The target was an Ig-like domain-containing protein from Microbacterium, and the sequence used may be just one domain of it. The site was a strand surface running out to the target's C-terminus, bordered by acidic loops and the N-terminal segment. The binder was a 126-residue nanobody, numbered here sequentially along the chain. All structures were computed, and every verdict on binding came from assessing those models, with nothing measured.

Target sequence: MLRALDPAESPASDAYRVPWHVDRDDPAHPLIVNESPDALTYVRIHVADGDHAPDRESWGRMGPGESRELCLCGCDLDDTTVTITWFRADGELEWAWAFVL

Starting nanobody: EVQLVESGGGLVQAGDSLRLSCTASGRNANKGIAAWFRQAPGKEREFVSVILLLIGRTDYADSVRGRFSISADSAKNTVYLQMNSLKPEDTAVYYCAVVLELLWHDAYRPEKLTHWGQGTQVTVSS

Folding the sequences together gives this model.
């Protein structure tokens, strides 16, 4: 059964670290890399630009070392927020990471 | 830099309700993760509630679940804590806090939050 992992239910967070690296060489097209040793599944990217409704992209499965480019063309990067959600392999809990560019 | 101002605290009776507000200003206001913590005299600051602003996920400490509700109004850069069925043990200074980049699952840890308000006192008498 898939559900979001609540912070109060978190396993020891020192054992699990953010698996993502964001390469910002081109801030309008950041490269999102799974730097963990685990395949990550149901990867979704949520983007909001100011008060506009969030857009969502589904990236599916990302194996270790796999990368995807996120296109933020047309966004006001100073006012853009990003959240990645995903599951660990065989996990029932959905993880989330918020970041800015 | 984000600056936070809490308001809405006060003295109330057990069973009453209050709504706290946390208004953010500055660059990157209304982004990331926002949380409420509280600190009673002589105690450590403890987690109350958290919201992931972009996607609207929320969580609560067990001691307040079902009585408190966190929400946000992005147009006003404001996060609210609706506190119902207040008890004397809810007496504390309530702080809002935010962070722009964090694993959602770490948001209950106060050392992971980077910007804090000055706090608003809530006193619940029996």
């Amino acid at each position: 059964m898939l559900r979001a992992l609540d912070p109060a239910e978190s396993p020891a967070s020192d054992a699990y670290r953010v698996p993502w690296h964001v390469d910002r060489d081109d801030p309008a097209h950041p490269l999102i890399v799974n730097e963990s040793p685990d395949a990550l599944t149901y990867v979704r990217i949520h983007v909001a630009d100011g008060d506009h409704a969030p857009d969502r992209e589904s990236w599916g499965r990302m194996g270790p070392g796999e990368s995807r480019e996120l296109c933020l063309c047309g966004c006001d990067l100073d006012d853009t927020t990003v959240t990645i959600t995903w599951f660990r392999a065989d996990g029932e809990l959905e993880w989330a990471w918020a970041f800015v560019l | 830099e984000v600056q936070l101002v809490e308001s809405g605290g006060g003295l109330v009776q057990a069973g009453d309700s209050l709504r706290l507000s946390c208004t953010a200003s500055g660059r990157n206001a209304n982004k990331g993760i926002a949380a409420w913590f509280r600190q009673a005299p002589g105690k450590e600051r403890e987690f109350v509630s958290v919201i992931l602003l972009l996607i609207g996920r929320t969580d609560y400490a067990d001691s307040v679940r079902g009585r408190f509700s966190i929400s946000a109004d992005s147009a006003k850069n404001t996060v609210y804590l609706q506190m119902n069925s207040l008890k004397p043990e809810d007496t504390a200074v309530y702080y809002c806090a935010v962070v722009l980049e964090l694993l959602w699952h770490d948001a209950y840890r106060p050392e992971k939050l980077t910007h804090w308000g000055q706090g608003t006192q809530v006193t619940v008498s029996s």

At the start, the binder's CDR3 lay along the target's C-terminal strand, pairing backbones with target Ala96 and Ala98. CDR2 covered the region around target His46 and Thr83, and CDR1 reached target Asp78 and Asp79. Each candidate was compared with the parent sequence, meaning the best design up to that point.

The first candidate, p.Ile33Val with p.Arg109Gly, left the predicted hold on the target much looser. Binder Ile33 in CDR1 had only grazed target Ala98, and valine lost that touch. Binder Arg109 in CDR3 had no steady partner, while glycine brushed target Arg3. The pose shifted and binder Lys31 lost contacts with target Asp78 and Asp79, so the damage may have been indirect.

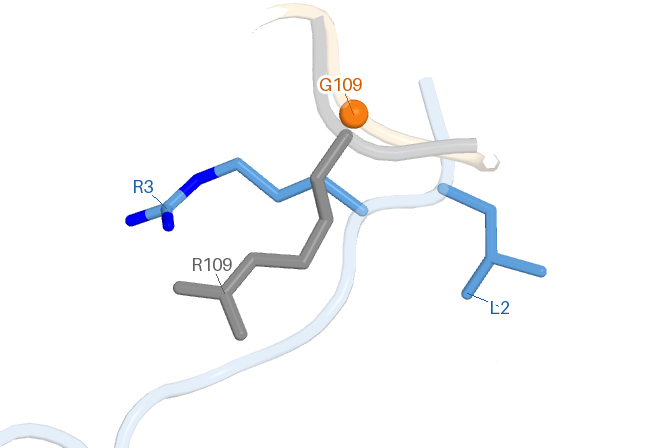
Change p.Arg109Gly near target Leu2 and Arg3, the old binder laid onto the new pose, with the old side chain gray, the new orange and target residues blue. Only one of the repeated predictions is pictured each time, with dashes for its possible hydrogen bonds; only those that persist from model to model count as bonds in the text.

Combining p.Lys31Thr, p.Thr58Ile and p.Leu103Ala was likely very detrimental to binding. No reliable pose emerged. Binder Lys31 had formed a salt bridge with target Asp79, Leu103 had rested against target Tyr16, Val18, Trp86 and Trp95, and Thr58 had no steady contact. The blame could not be divided among them.

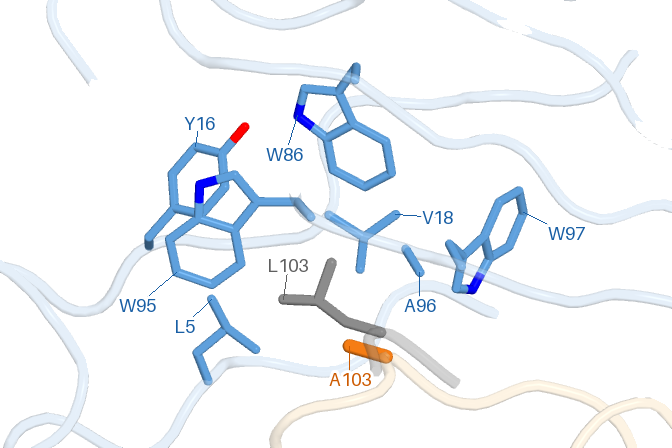
Change p.Leu103Ala among target Tyr16, Val18, Trp86 and Trp95.

On its own, p.Glu101Asp was expected to lower affinity. This CDR3 glutamate had formed a salt bridge with target Arg24 and touched target Phe99 and Val100. The shorter aspartate turned to target Trp97 and took over the backbone bond to target Ala98 from binder Leu102, a rearrangement that apparently suited this parent poorly.

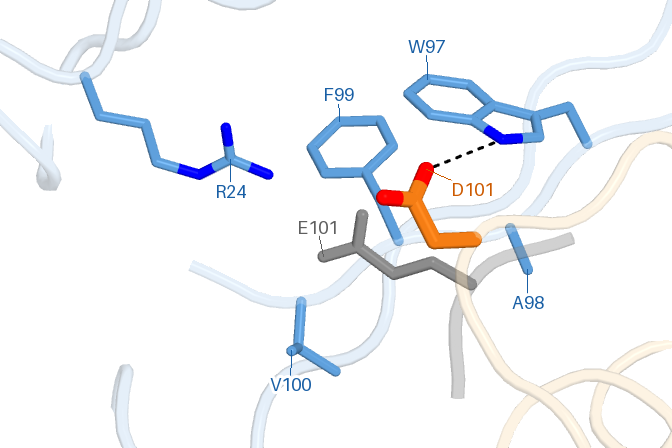
Change p.Glu101Asp with target Arg24, Trp97 and Ala98.

Following p.Leu100Arg, the modelled complex was about equally stable. The CDR3 leucine had barely reached target Ala98 and Phe99. Arginine lay against target Val100, and binder Val50 met target Pro7, but binder Lys31 lost contacts with the acidic loop. These may have cancelled out, and the parent stayed.

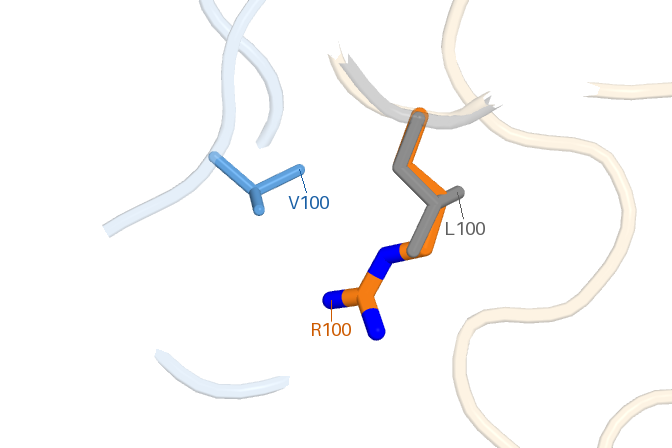
Change p.Leu100Arg beside target Val100.

With p.Glu101Gln, predicted binding was greatly reduced. The model could no longer place the binder with confidence. Glutamine is nearly the same shape as glutamate but is neutral, which suggested that negative charge mattered at this spot near target Arg24.

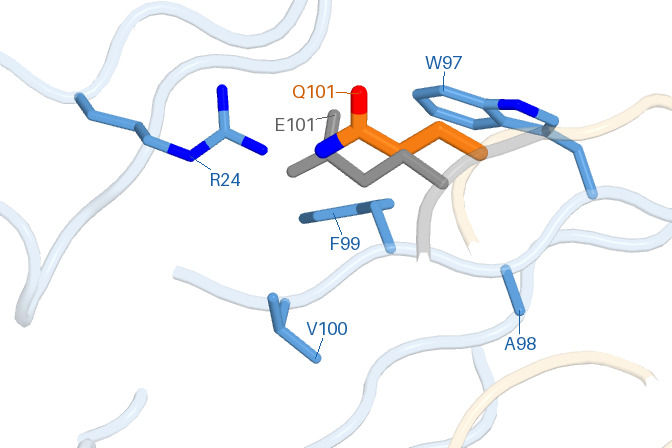
Change p.Glu101Gln near target Arg24, Phe99 and Val100.

The pair p.Asp59Trp and p.Leu102Gly left the predicted hold tighter. Binder Asp59 in CDR2 had no steady contact, whereas tryptophan packed against target Asp6 and Pro7. Aromatic rings sit well on proline, and the swap also removed a negative charge near an acidic residue. Binder Gly102 kept the backbone bond to target Ala98, which needs no side chain. The tryptophan was a plausible source of the gain, though it was not tested alone. Both changes entered the parent sequence.

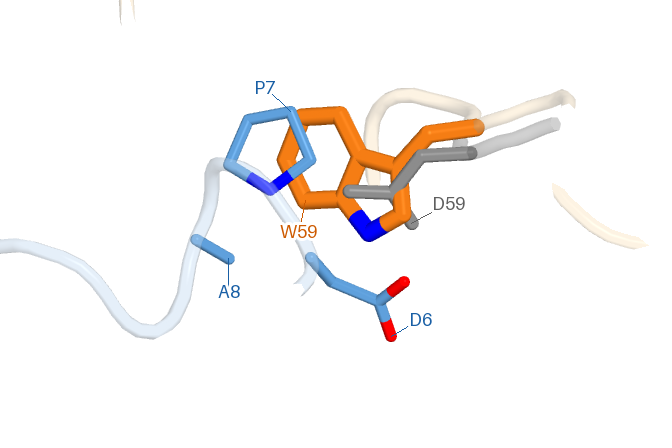
Change p.Asp59Trp against target Asp6, Pro7 and Ala8.

Together, p.Arg27Tyr and p.Leu103Ile were likely detrimental to binding. Binder Arg27 in CDR1 had a salt bridge to target Asp78, and tyrosine found no replacement. Binder Ile103 kept target Val18 but exchanged target Trp86 and Trp97 for Trp95, while binder Glu101 lost its bridge to target Arg24. Either the missing charge or the branched side chain could have been responsible.

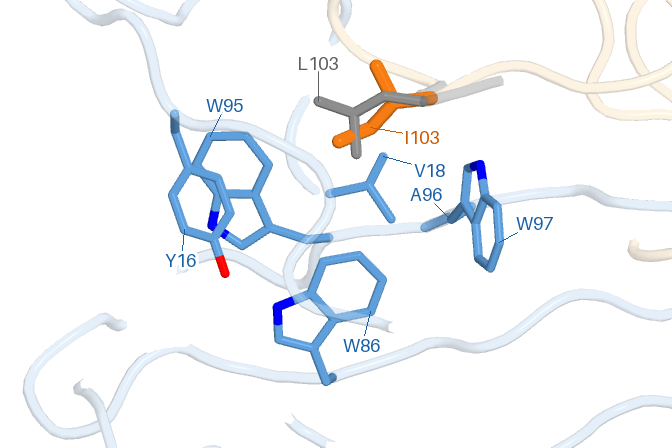
Change p.Leu103Ile among target Val18, Trp86, Trp95 and Trp97.

Tried on the updated parent, p.Glu101Asp was expected to leave affinity intact. Aspartate gave up the bridge to target Arg24 but hydrogen-bonded to target Trp97 and still touched target Phe99. That bridge was evidently dispensable here, and the cost of a shorter acid seemed to depend on the surrounding sequence. Glutamate was retained.

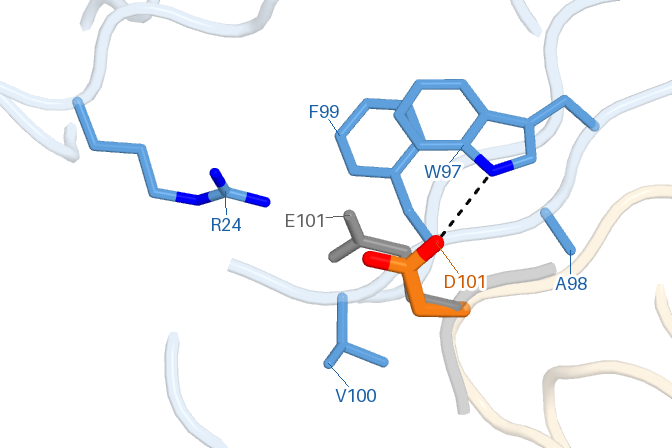
Change p.Glu101Asp beside target Arg24, Trp97 and Phe99.

Following p.Leu52Asn, p.Ile55His and p.His105Val, the complex was predicted to be far less stable. No dependable pose was found. In CDR2, Leu52 had packed against target Thr83 and Ile55 against target His46, while CDR3 His105 had touched target Leu5, Ser10 and Trp95. Making the CDR2 patch polar probably hurt, but losing the histidine may have too.

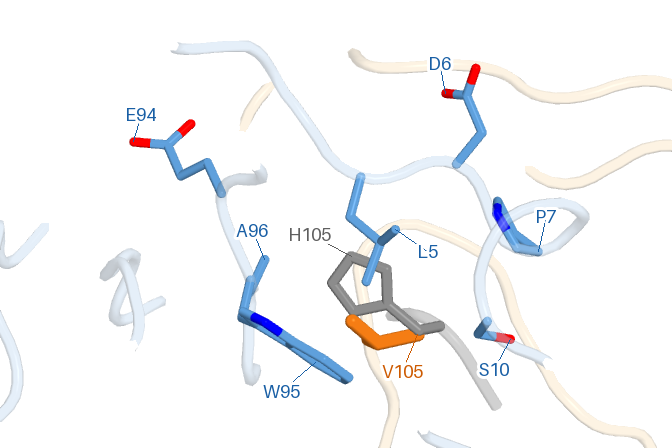
Change p.His105Val near target Leu5, Ser10 and Trp95, with the variant laid onto the earlier pose.

With p.His105Phe alone, computed binding was sharply reduced. Phenylalanine kept the histidine's partners and added target Pro7, and CDR1 gained hydrogen bonds to the target backbone. The contacts did not explain the loss. Perhaps the site needed histidine's smaller, polar ring.

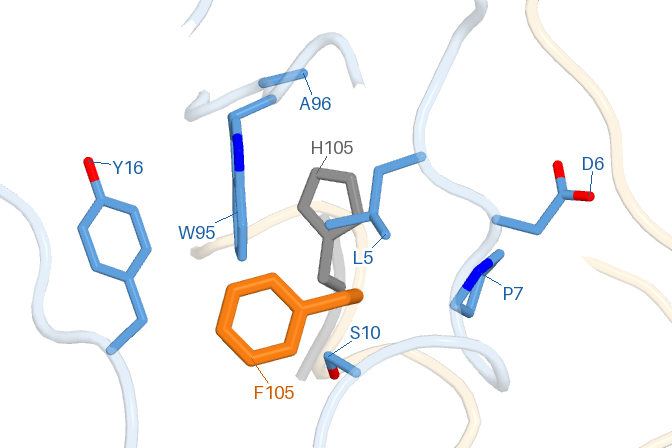
Change p.His105Phe among target Leu5, Pro7, Ser10 and Trp95.

The set p.Lys31Ser, p.Trp104Gly and p.His105Leu left the predicted hold far looser. The binder had no convincing placement. Its Lys31 had hydrogen-bonded to the backbone of target Asp78 and Thr80, and its Trp104 had packed against target Pro7 and Ala96 while bonding to the backbone of target Leu5. With the histidine gone as well, both CDR1 and CDR3 had lost likely supports.

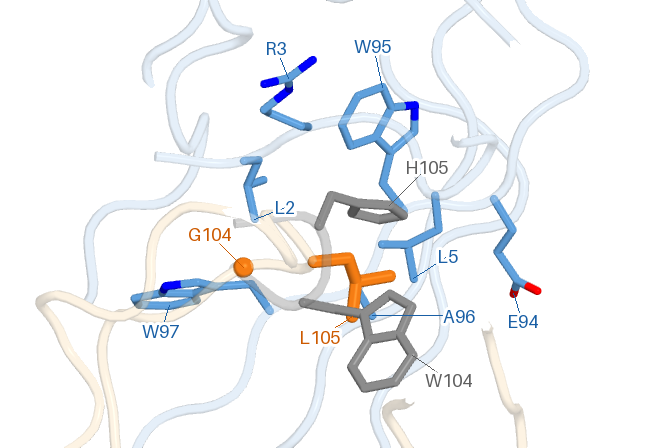
Changes p.His105Leu and p.Trp104Gly near target Leu5, Trp95 and Ala96.

By itself, p.Leu103Ala was likely beneficial for binding. Leucine had pressed against target Val18, Trp86 and Trp97, whereas alanine only skimmed target Val18, Ala96 and Trp97. Binder Trp104 took over packing against target Leu5 from His105. A smaller side chain may have let CDR3 settle better along the strand. The earlier failure involving this change therefore probably reflected its companions or the older parent. Alanine was carried forward.

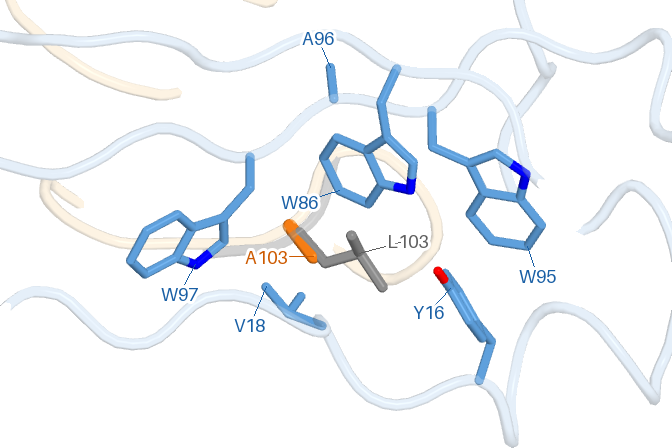
Change p.Leu103Ala facing target Val18, Trp86, Ala96 and Trp97.

The combination of p.Ala34Val and p.Glu101Asp was expected to leave affinity about where it was. Binder position 34 in CDR1 had no steady target contact either way, though neighbouring Ile33 now met target Ala98. This time aspartate kept the bridge to target Arg24 and bonded to the backbone of target Val100. Neither change was adopted from this candidate.

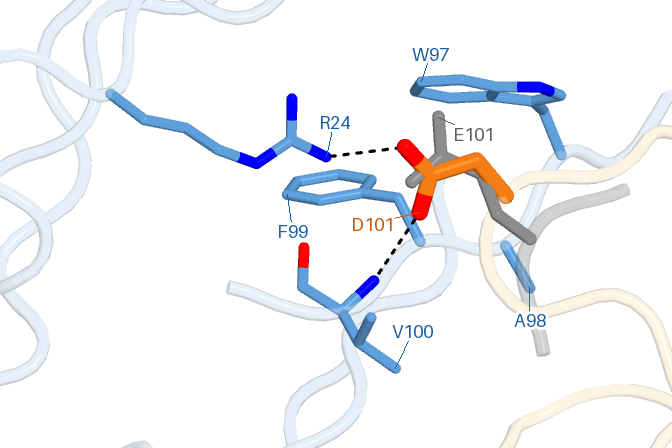
Change p.Glu101Asp with target Arg24, Phe99 and Val100.

Following p.Asp106Tyr, the modelled complex was about as stable as before. The CDR3 aspartate had no steady partner. Tyrosine packed against target Asp14 and hydrogen-bonded to the backbone of target Asp14 and Tyr16. These new contacts brought no clear gain, so the parent stayed.

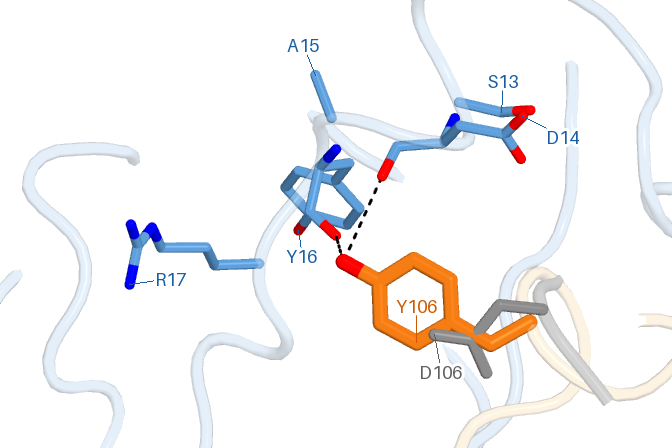
Change p.Asp106Tyr beside target Asp14 and Tyr16.

With p.Gly102Ile and p.Tyr108Lys, predicted binding was strongly reduced. The pose became too uncertain to read. Binder Gly102 had paired with the backbone of target Ala98, and Tyr108, also in CDR3, had lain on target Pro7 and Ala8 while hydrogen-bonding to target Asp14. Lysine could complement that acid but offers no flat ring for the proline.

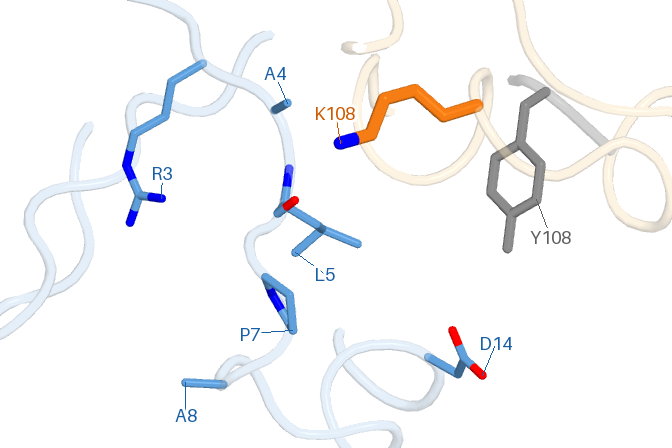
Change p.Tyr108Lys near target Pro7, Ala8 and Asp14.

At the same positions, p.Gly102Tyr and p.Tyr108Ile left the predicted hold much looser. Again no trustworthy pose formed. Isoleucine has neither the ring nor the hydroxyl of tyrosine, and added bulk at binder position 102 may have disturbed strand pairing. The starting design had accommodated leucine there, however, so size alone was not a sure explanation.

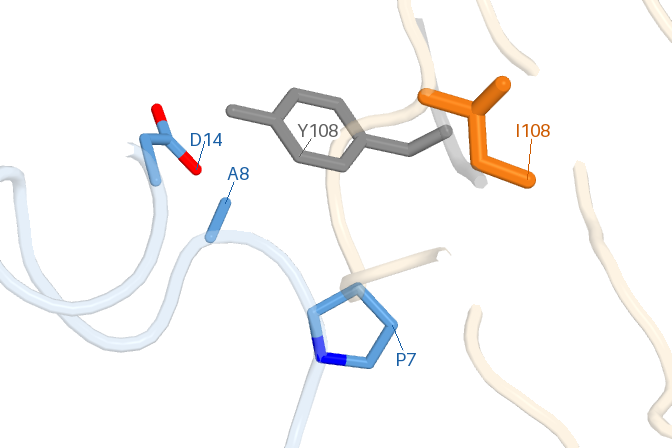
Change p.Tyr108Ile near target Pro7, Ala8 and Asp14, with the variant laid onto the earlier pose.

Taken together, p.Ala34Val, p.Asp106Tyr and p.Leu113Tyr were likely beneficial for binding. Binder Tyr106 again packed against target Asp14 and bonded to the backbone of target Tyr16. Binder position 34 and CDR3 position 113 had no steady target contact before or after. Since p.Asp106Tyr alone had been neutral, the contacts did not account for the gain, and better internal support for the loops was only a possibility. All three joined the parent sequence.

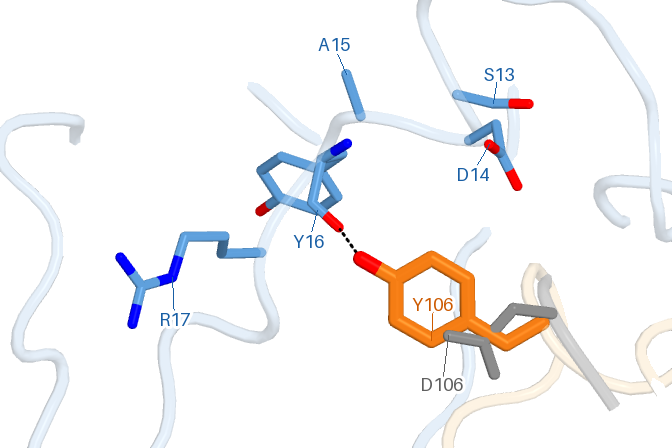
Change p.Asp106Tyr alongside target Asp14, Ala15 and Tyr16.

The trio p.Arg57Ser, p.Trp104Ile and p.Arg109Ile was expected to lower affinity severely. Binder Arg57 in CDR2 and Arg109 had formed salt bridges with target Glu94 and Asp14 respectively, and both were lost, with serine merely touching target Leu2. Binder Ile104 kept the backbone pairing with target Ala96 but none of tryptophan's packing against target Leu5, Pro7 and Ala96. The pose shifted, CDR2 lost its contacts with target Thr83, and binder Asp62 came unfavorably close to target Asp6. No single change could be blamed.

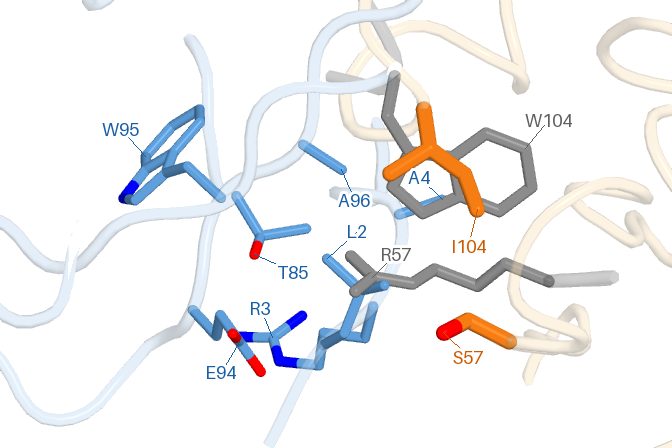
Changes p.Trp104Ile and p.Arg57Ser near target Leu2, Glu94 and Ala96.

Following p.Tyr108Arg, the complex was predicted to be less stable. Arginine hydrogen-bonded to the backbone of target Ala8, but gave up tyrosine's packing against target Pro7 and Ala8 and its bond to target Asp14. Binder Trp59 also lost target Pro7. This isolated change suggested that the ring and hydroxyl were worth more here than a positive charge, consistent with the lysine and isoleucine candidates.

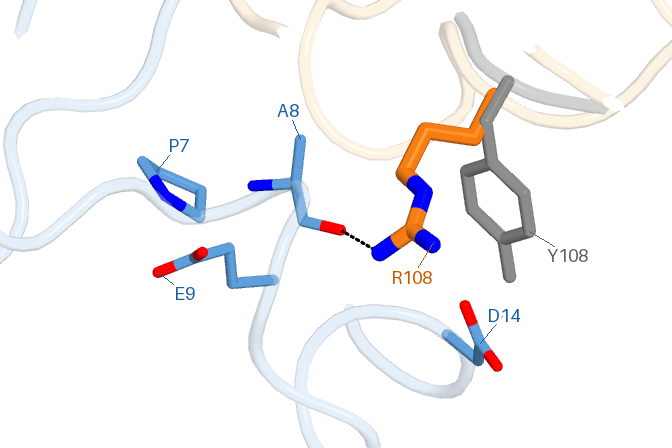
Change p.Tyr108Arg beside target Pro7, Ala8 and Asp14.

The best design overall carried p.Ala34Val, p.Asp59Trp, p.Leu102Gly, p.Leu103Ala, p.Asp106Tyr and p.Leu113Tyr. It was predicted to bind far better than the starting nanobody, with a confidently modelled interface.

Final nanobody: EVQLVESGGGLVQAGDSLRLSCTASGRNANKGIVAWFRQAPGKEREFVSVILLLIGRTWYADSVRGRFSISADSAKNTVYLQMNSLKPEDTAVYYCAVVLEGAWHYAYRPEKYTHWGQGTQVTVSS

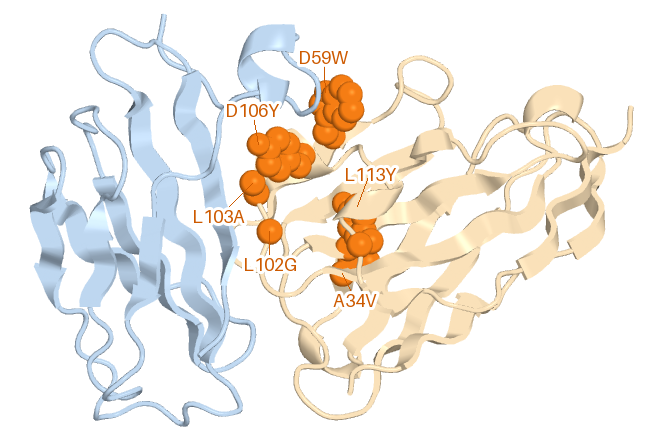
The whole final complex, with the target pale blue, the binder pale orange and side chains that differ from the start as orange spheres.

Overall, the predictions favored a CDR3 whose backbone paired with target Ala96 and Ala98, with small residues at binder positions 102 and 103 and an acid at 101, near target Arg24 and Trp97. They favored aromatic side chains around target Pro7, supplied by binder Trp59, Trp104 and Tyr108, and histidine at binder position 105 against target Leu5 and Trp95. The best model also kept binder Leu52, Leu54 and Ile55 as a nonpolar patch over target His46 and Thr83. Its basic residues faced the acidic rim: binder Arg27 and Lys31 at target Asp78 and Asp79, Arg57 at target Glu94, and Arg109 at target Asp14. The case for that patch and those charges was less direct, since they were altered only in combinations and Leu54 not at all. The clearest things to avoid, according to the models, were neutralizing binder Glu101, replacing His105 with phenylalanine and giving up the Tyr108 ring. Extra contacts alone were an unreliable guide to predicted affinity.